# Substitutions in a minibinder against an actinomycete 8-oxo-dGTP diphosphatase

A proline set in a helix lay at the heart of the site on this target, an 8-oxo-dGTP diphosphatase from Actinomycetes. Leucines and alanines extended the nonpolar surface around it, with a strand histidine at one edge and aspartates at the other.

Target sequence: MEIEVVGAVIVRDGLVLCAQRGPGGEDGGRWEFPGGKVEPGESPRSALAREIQEELGCGVEVGAAVTTTRHQAARVIVLTTYWCRLTSGAPLPEEHAAIRWLPADQLDELDWAPADLPAVALVAAQAARISAGMRPLGEIS

Starting binder, 67 residues: SEEVKRGKKEAHDIMKPAIAARTRSRKFLLQLFKFLVPKLTEEEAVKQFQEMYDEVVGEVKADEAAQ

Computed backbone of the complex, before any changes:
């Protein structure tokens, strides 16, 4: 049985929000795109907005998917990351050890959780568009 | 194996835009390759990653020349 997980690539002012996992647990201390599990009866996009409000205390508009990856852990994890825009509040690391806003071409300065690496690569590939304040490719309508 | 072939296809498709944008280090891309093709040993992963990296660099250069 697969576990559906969502993550948010939150862009503000040409920068990408990066969140550091707390110590302990799987990949403790590594960086991630924040998110969580999709609950029964919940859409992936609604789950993501809920998780971001719970974890960071802010609101986001969830846009297009960045990528969907599958990997074997204890169970198969299906991770979809989404482009997001901050709509209300400012993120606070209430459940994370830290947060950082980075230009997309500097994301490899961080030690990322392995499951986030595909999304990191694809986000970084759009660094020029992000830094220019342009919408990422595939984010329209 | 079919798992390895699928993982390598996935790695190729993600690495190519990253290499074309010149925004990711070779070290980062190796870690990505290992995540997507986890059945390979360390030695196999390094060798096969290098082969794919060189192939993708060639593809990007060819695409740029055609523009």
């Amino acid at each position: 049985m697969e576990i559906e997980v969502v993550g948010a690539v939150i862009v503000r002012d040409g920068l990408v929000l990066c969140a550091q996992r707390g110590p302990g647990g799987e990949d403790g201390g590594r960086w991630e795109f924040p998110g969580g599990k999709v609950e029964p009866g919940e859409s992936p996009r609604s789950a993501l907005a809920r998780e971001i409000q719970e974890e960071l205390g802010c609101g986001v508009e969830v846009g297009a998917a960045v990528t969907t990856t599958r990997h074997q852990a204890a169970r198969v994890i299906v991770l979809t990351t989404y482009w997001c825009r901050l709509t209300s509040g400012a993120p606070l690391p209430e459940e994370h050890a830290a947060i950082r806003w980075l230009p997309a071409d500097q994301l490899d300065e961080l030690d990322w959780a392995p499951a986030d690496l595909p999304a990191v690569a694809l986000v970084a590939a759009q660094a020029a568009r992000i830094s220019a304040g342009m919408r990422p490719l595939g984010e329209i309508s | 194996s079919e798992e390895v072939k699928r993982g390598k296809k996935e790695a190729h498709d993600i690495m190519k835009p990253a290499i074309a944008a010149r925004t990711r280090s070779r070290k980062f891309l190796l870690q990505l390759f290992k995540f997507l093709v986890p059945k390979l040993t360390e030695e196999e992963a390094v060798k096969q990653f290098q082969e794919m990296y060189d192939e993708v660099v060639g593809e990007v250069k060819a695409d740029e020349a055609a523009q």

All structures and changes in binding came from computation, and none was measured. Each variant was built on the best design so far, the incumbent, and compared with it.

Initially, the binder's second helix laid Phe28, Leu32 and Phe35 across the target, with Leu32 and Phe35 meeting the central proline, Pro118. Ile14 and Ala21 contributed from the first helix. In the connecting loop, Thr23 hydrogen-bonded to the backbone of target Ala124, and Arg24 formed a salt bridge with target Asp108.

## G7K/D63E

The model suggested that G7K/D63E left affinity much higher than before. Neither position, in the binder's first and third helices respectively, contacted the target steadily before or after. Elsewhere, binder Ala18 met target Ala121 and the Arg24 backbone bonded to target Asp108, while Thr23 lost its hydrogen bond. Replacing glycine may have steadied the first helix, but neither substitution was tested alone. The pair became the incumbent.

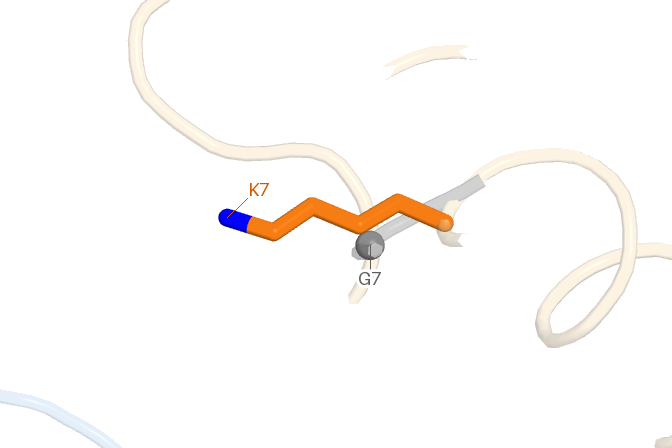
G7K, with no target residue near enough to draw; close-ups show the old side chain in gray, the new in orange and target residues in blue. Here and below, any dashes link polar atoms that lie close in one sampled model; the text follows the consensus of the predictions, so the two can differ.

## R6K/G58E

Under R6K/G58E, predicted affinity fell sharply. Both helical positions stayed clear of the target. The binder's loop rearranged, with Thr23 and Ser25 leaving target Asp108 and Arg24 bonding to the backbone of target Asp105. The contacts did not explain how such remote changes cost so much, and the pair was dropped.

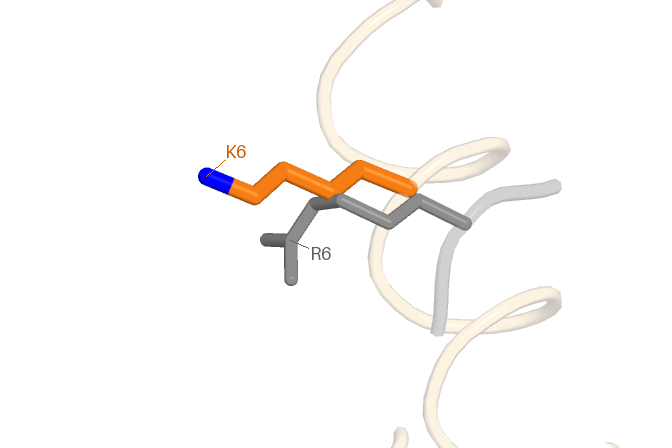
R6K, with no target residue within drawing distance.

## Q31Y

With Q31Y, the binder was expected to bind far less avidly. Gln31, in the second helix, had grazed target Asp111 and Leu117, and tyrosine only brushed Leu117. The ring thus added bulk with little new packing, and the binder's loop again lost contacts with target Asp108. The incumbent kept glutamine.

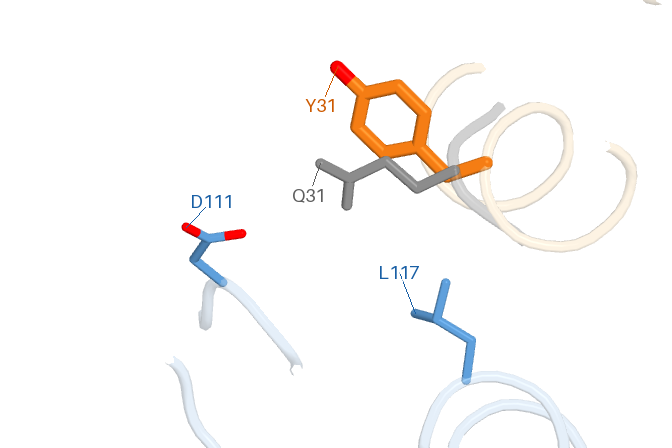
Q31Y beside target Asp111 and Leu117.

## F35L

F35L greatly reduced predicted binding. Binder Phe35 had bridged the target's strand, at Thr69 and His71, and its helical residues Pro114, Ala115 and Pro118. With leucine, the binder could not be placed reliably. A smaller, branched side chain probably could not replace the ring's broad face, so Phe35 stayed.

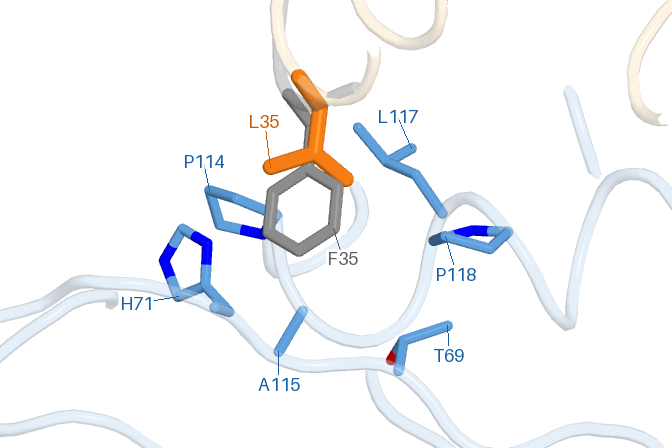
F35L among target Thr69, His71, Pro114, Ala115, Leu117 and Pro118.

## R24Q

The model put affinity lower after R24Q. The backbone bond from this loop position to target Asp108 disappeared, and glutamine instead lay against target Ala121 and Ala124, bonding to the Ala121 backbone. A polar amide may have been a poor match for that alanine surface despite the new bond. The variant was set aside.

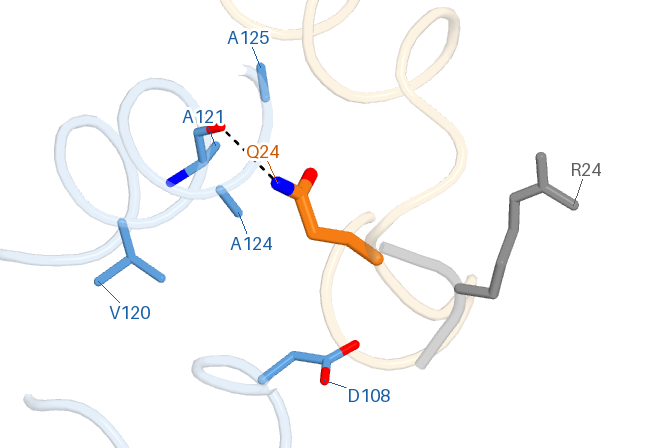
R24Q with target Asp108, Val120, Ala121, Ala124 and Ala125.

## P17D

Under P17D, computed affinity went down. Proline and aspartate alike only skimmed target Ala125 from the first helix, but neighboring Ala18 lost its contact with target Ala121. Removing a helical proline may have altered the helix's course, or the charge may have been unwelcome beside a nonpolar surface. Pro17 was retained.

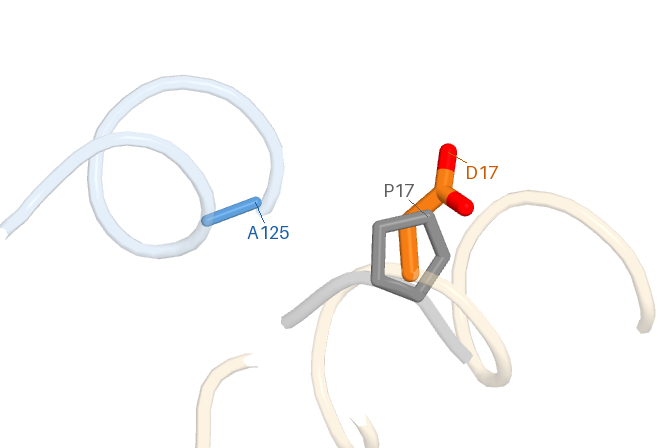
P17D next to target Ala125.

## F35P

F35P was predicted to make the binder much less avid. No dependable complex emerged. Proline removed the aromatic ring spanning target His71 and Pro118, and it probably also disturbed the second helix, since it cannot donate a backbone hydrogen bond. The incumbent stood.

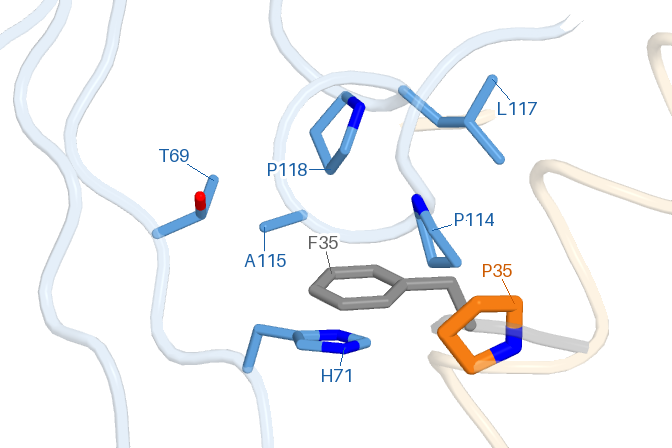
F35P facing target Thr69, His71, Pro114, Ala115, Leu117 and Pro118.

## A18V/F28Y

A18V/F28Y cut predicted binding severely. Binder Ala18 had rested on target Ala121, and Phe28 had nestled among target Asp108, Trp112, Leu117, Val120 and Ala121. The variant's placement was too uncertain to read contacts from. Both substitutions added bulk near Ala121, and tyrosine brought a hydroxyl to a mostly nonpolar patch. Either could have been responsible, and neither was kept.

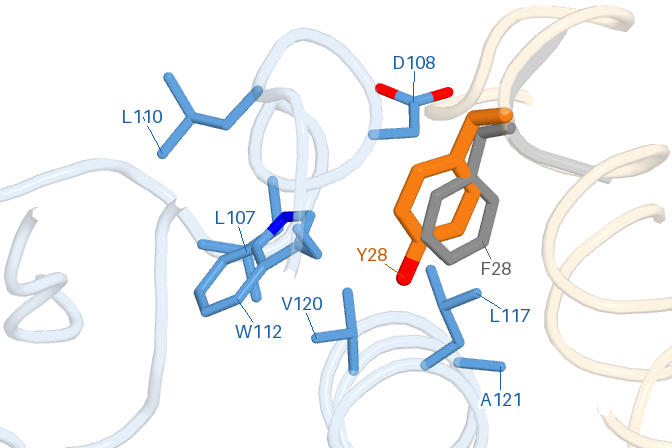
F28Y laid onto the earlier design's pose, near target Asp108, Trp112, Leu117, Val120 and Ala121.

## R26K/T41E

The model suggested much lower affinity for R26K/T41E. Neither position 26, in the second helix, nor position 41, in a loop, made a lasting target contact in either design. Binder Arg24 regained its salt bridge to target Asp108, while Thr23 and Ser25 lost hold of that residue. These shifts offered no clear cause, and the pair was discarded.

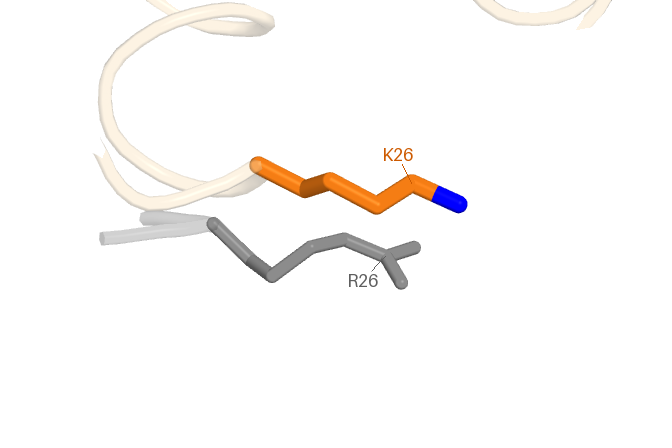
R26K, with no target residue close enough to show.

## L36F

Under L36F, predicted affinity went up. Leu36, in the second helix, had hardly reached target Pro118, whereas phenylalanine sat against it. Aromatic faces pair well with proline rings, which plausibly explained the gain. Binder Ile14 also engaged target Pro118, Ala121 and Leu122, although Leu32 left Pro118 and Phe35 left Ala115. This variant became the incumbent.

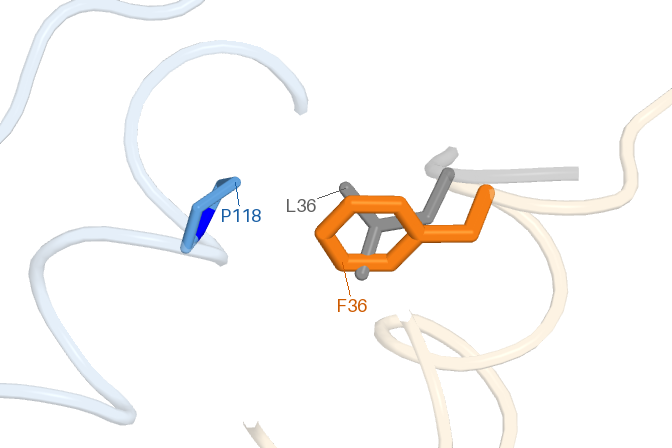
L36F against target Pro118.

## F28L/F35Y

With F28L/F35Y, the binder was modelled as binding far less avidly. Leu28 retained only target Val120 from the broad patch that phenylalanine had covered. Tyr35 kept the old ring's contacts, added target Thr69 and Ala115, and hydrogen-bonded to His71. Lost packing at position 28 seemed the likelier cause, though the pairing left tyrosine's own effect unknown. Both phenylalanines stayed.

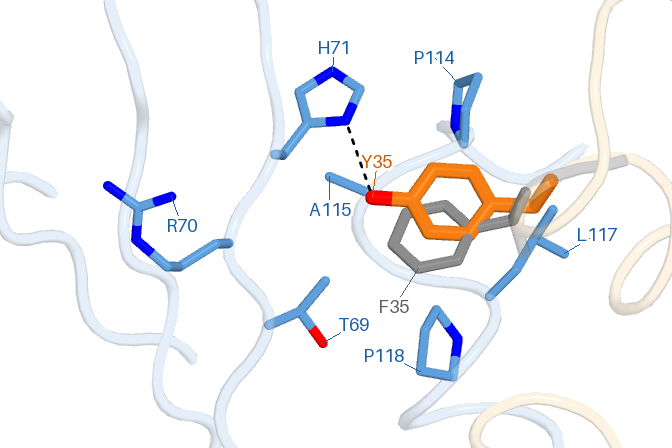
F35Y with target Thr69, Arg70, His71, Pro114, Ala115 and Pro118.

## F35K

F35K weakened computed binding drastically. The ring's contacts with target His71, Pro114 and Pro118 gave way to a complex that could not be modelled with confidence. A flexible, charged lysine, like leucine and proline before it, presumably lacked the flat surface suited to this spot. It was not adopted.

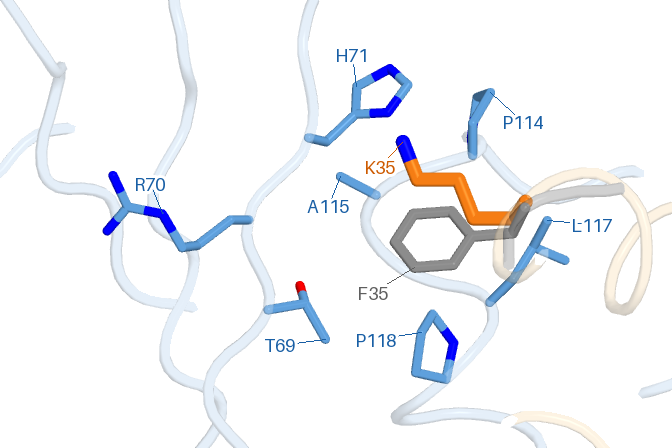
F35K laid onto the earlier design's pose, near target Thr69, His71, Pro114 and Pro118.

## F28H/L32M

The model indicated that F28H/L32M left affinity far below the incumbent's. His28 held no stable target contact. Met32 kept target Leu117 but exchanged Ala121 for Pro118, and the whole binder shifted, its Ile14 moving to target Thr69. The smaller, more polar histidine may have failed to anchor the helix, though methionine's share was unresolved. The pair was dropped.

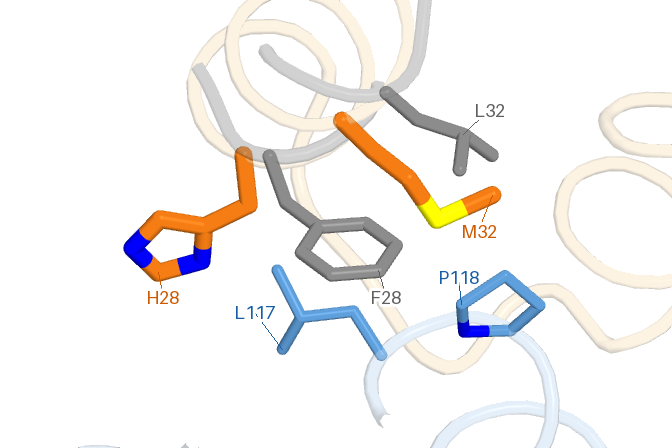
F28H/L32M with target Leu117 and Pro118, the old binder laid onto the new pose.

## T23I

Under T23I, predicted affinity held about steady. In the binder's loop, threonine had touched target Asp108, and isoleucine also reached Asp105 and Ala124. Extra nonpolar contact may have been worth little beside charged aspartates. Thr23 remained.

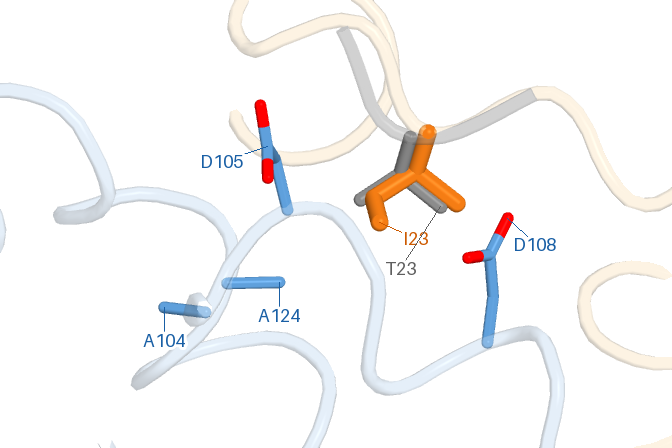
T23I among target Ala104, Asp105, Asp108 and Ala124.

## R24V

With R24V, the binder was expected to bind more avidly. Valine only grazed target Asp108 and Ala124, and the backbone bond from position 24 to Asp108 was lost. However, binder Thr23 left Asp108, settled against target Asp105 and Ala124, and recovered its bond to the Ala124 backbone. A branched, nonpolar residue may have shaped the loop more favorably than the long, polar arginine or glutamine. This became the incumbent.

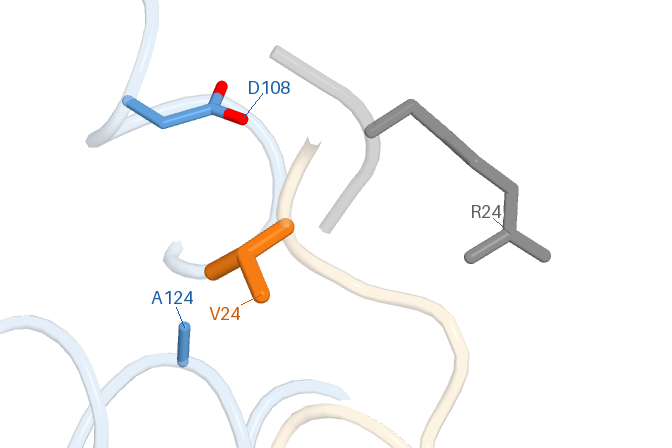
R24V near target Asp108 and Ala124.

## V24I

V24I left predicted binding essentially as it was. Isoleucine pressed more fully against target Asp108 and reached Ala121, while binder Ala18 and Phe28 both lost Ala121. The gains and losses may have cancelled, with either branched side chain suiting the loop. Val24 was kept.

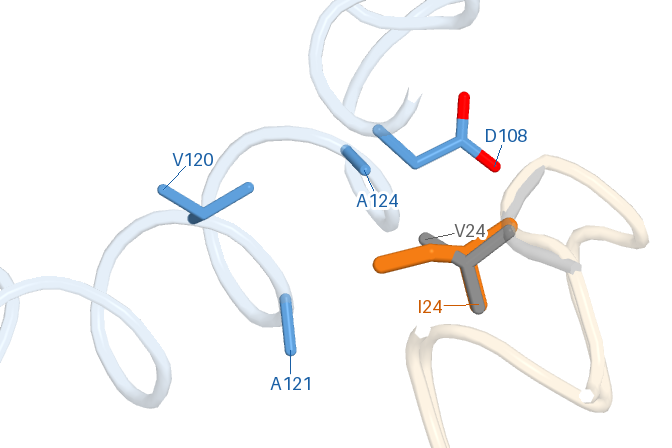
V24I beside target Asp108, Val120, Ala121 and Ala124.

## F28Y/L32G

The model suggested that F28Y/L32G lowered affinity greatly. It yielded no trustworthy binding arrangement. Glycine removed the leucine that had covered target Leu117 and Pro118 and probably loosened the second helix, while tyrosine added polarity where Phe28 had met target Val120 and Ala121. Their effects could not be separated, and neither was carried forward.

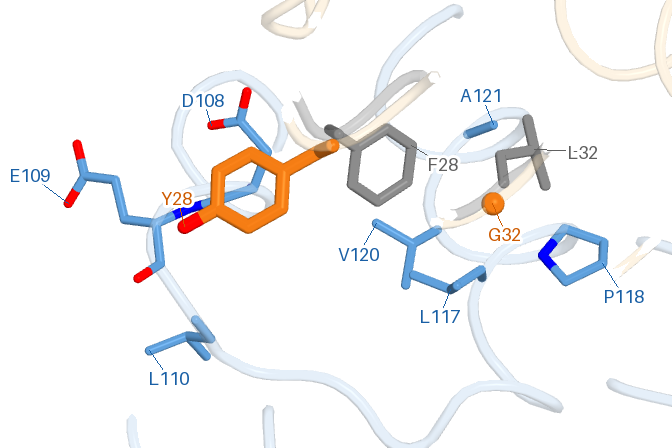
F28Y/L32G laid onto the earlier design's pose, near target Asp108, Leu117, Pro118, Val120 and Ala121.

## R26K

Under R26K alone, computed affinity was about unchanged. Both residues were positively charged, and neither engaged the target steadily. This pointed toward T41E as the source of the earlier paired loss, although the incumbent had changed since then. Arg26 stayed.

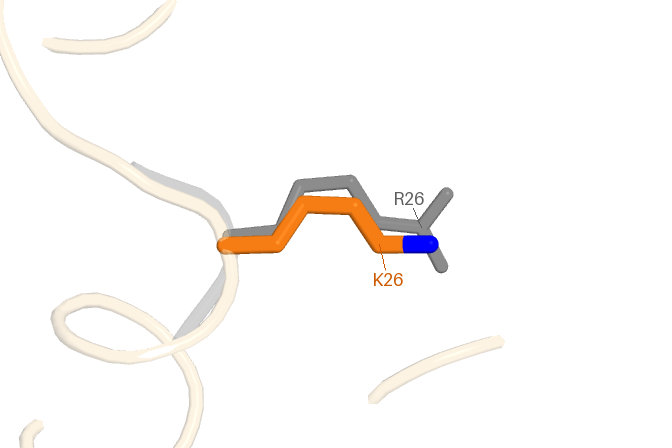
R26K, with no target residue in drawing range.

## The resulting design

The best design carried G7K, R24V, L36F and D63E, and its predicted binding was far stronger than that of the starting binder.

Final sequence: SEEVKRKKKEAHDIMKPAIAARTVSRKFLLQLFKFFVPKLTEEEAVKQFQEMYDEVVGEVKAEEAAQ

Its interface was modelled with confidence. Binder Ser25 hydrogen-bonded to target Asp108, and Lys7, which had shown no steady contact when introduced, bonded to the backbone of target Arg70.

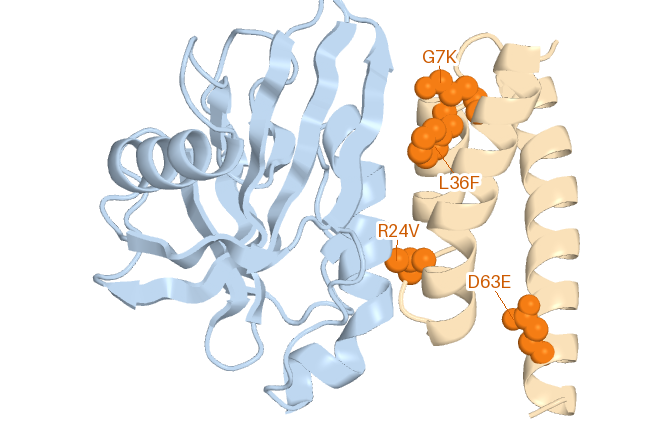
The whole final complex, with the target in pale blue, the binder in pale orange and side chains that differ from the start as orange spheres.

## What the predictions favored

The predictions favored a nonpolar face on the binder's second helix: Phe28 against target Leu117, Val120 and Ala121, Leu32 over Leu117 and Pro118, Phe35 between His71 and the target's prolines, and Phe36 on Pro118. Evidence for an aromatic ring was most direct at positions 35 and 36, since 28 and 32 were only changed in pairs. Ile14, Ala18 and Ala21 completed the nonpolar contact from the first helix.

In the binder's loop, valine or isoleucine suited position 24, with Thr23 and Ser25 supplying hydrogen bonds. A salt bridge to target Asp108 was dispensable, and extra contact alone did not ensure better predicted binding. The predictions argued against leucine, proline or lysine at 35, glutamine at 24, aspartate at 17 and tyrosine at 31. They also urged care away from the interface, where paired substitutions moved computed affinity sharply in both directions.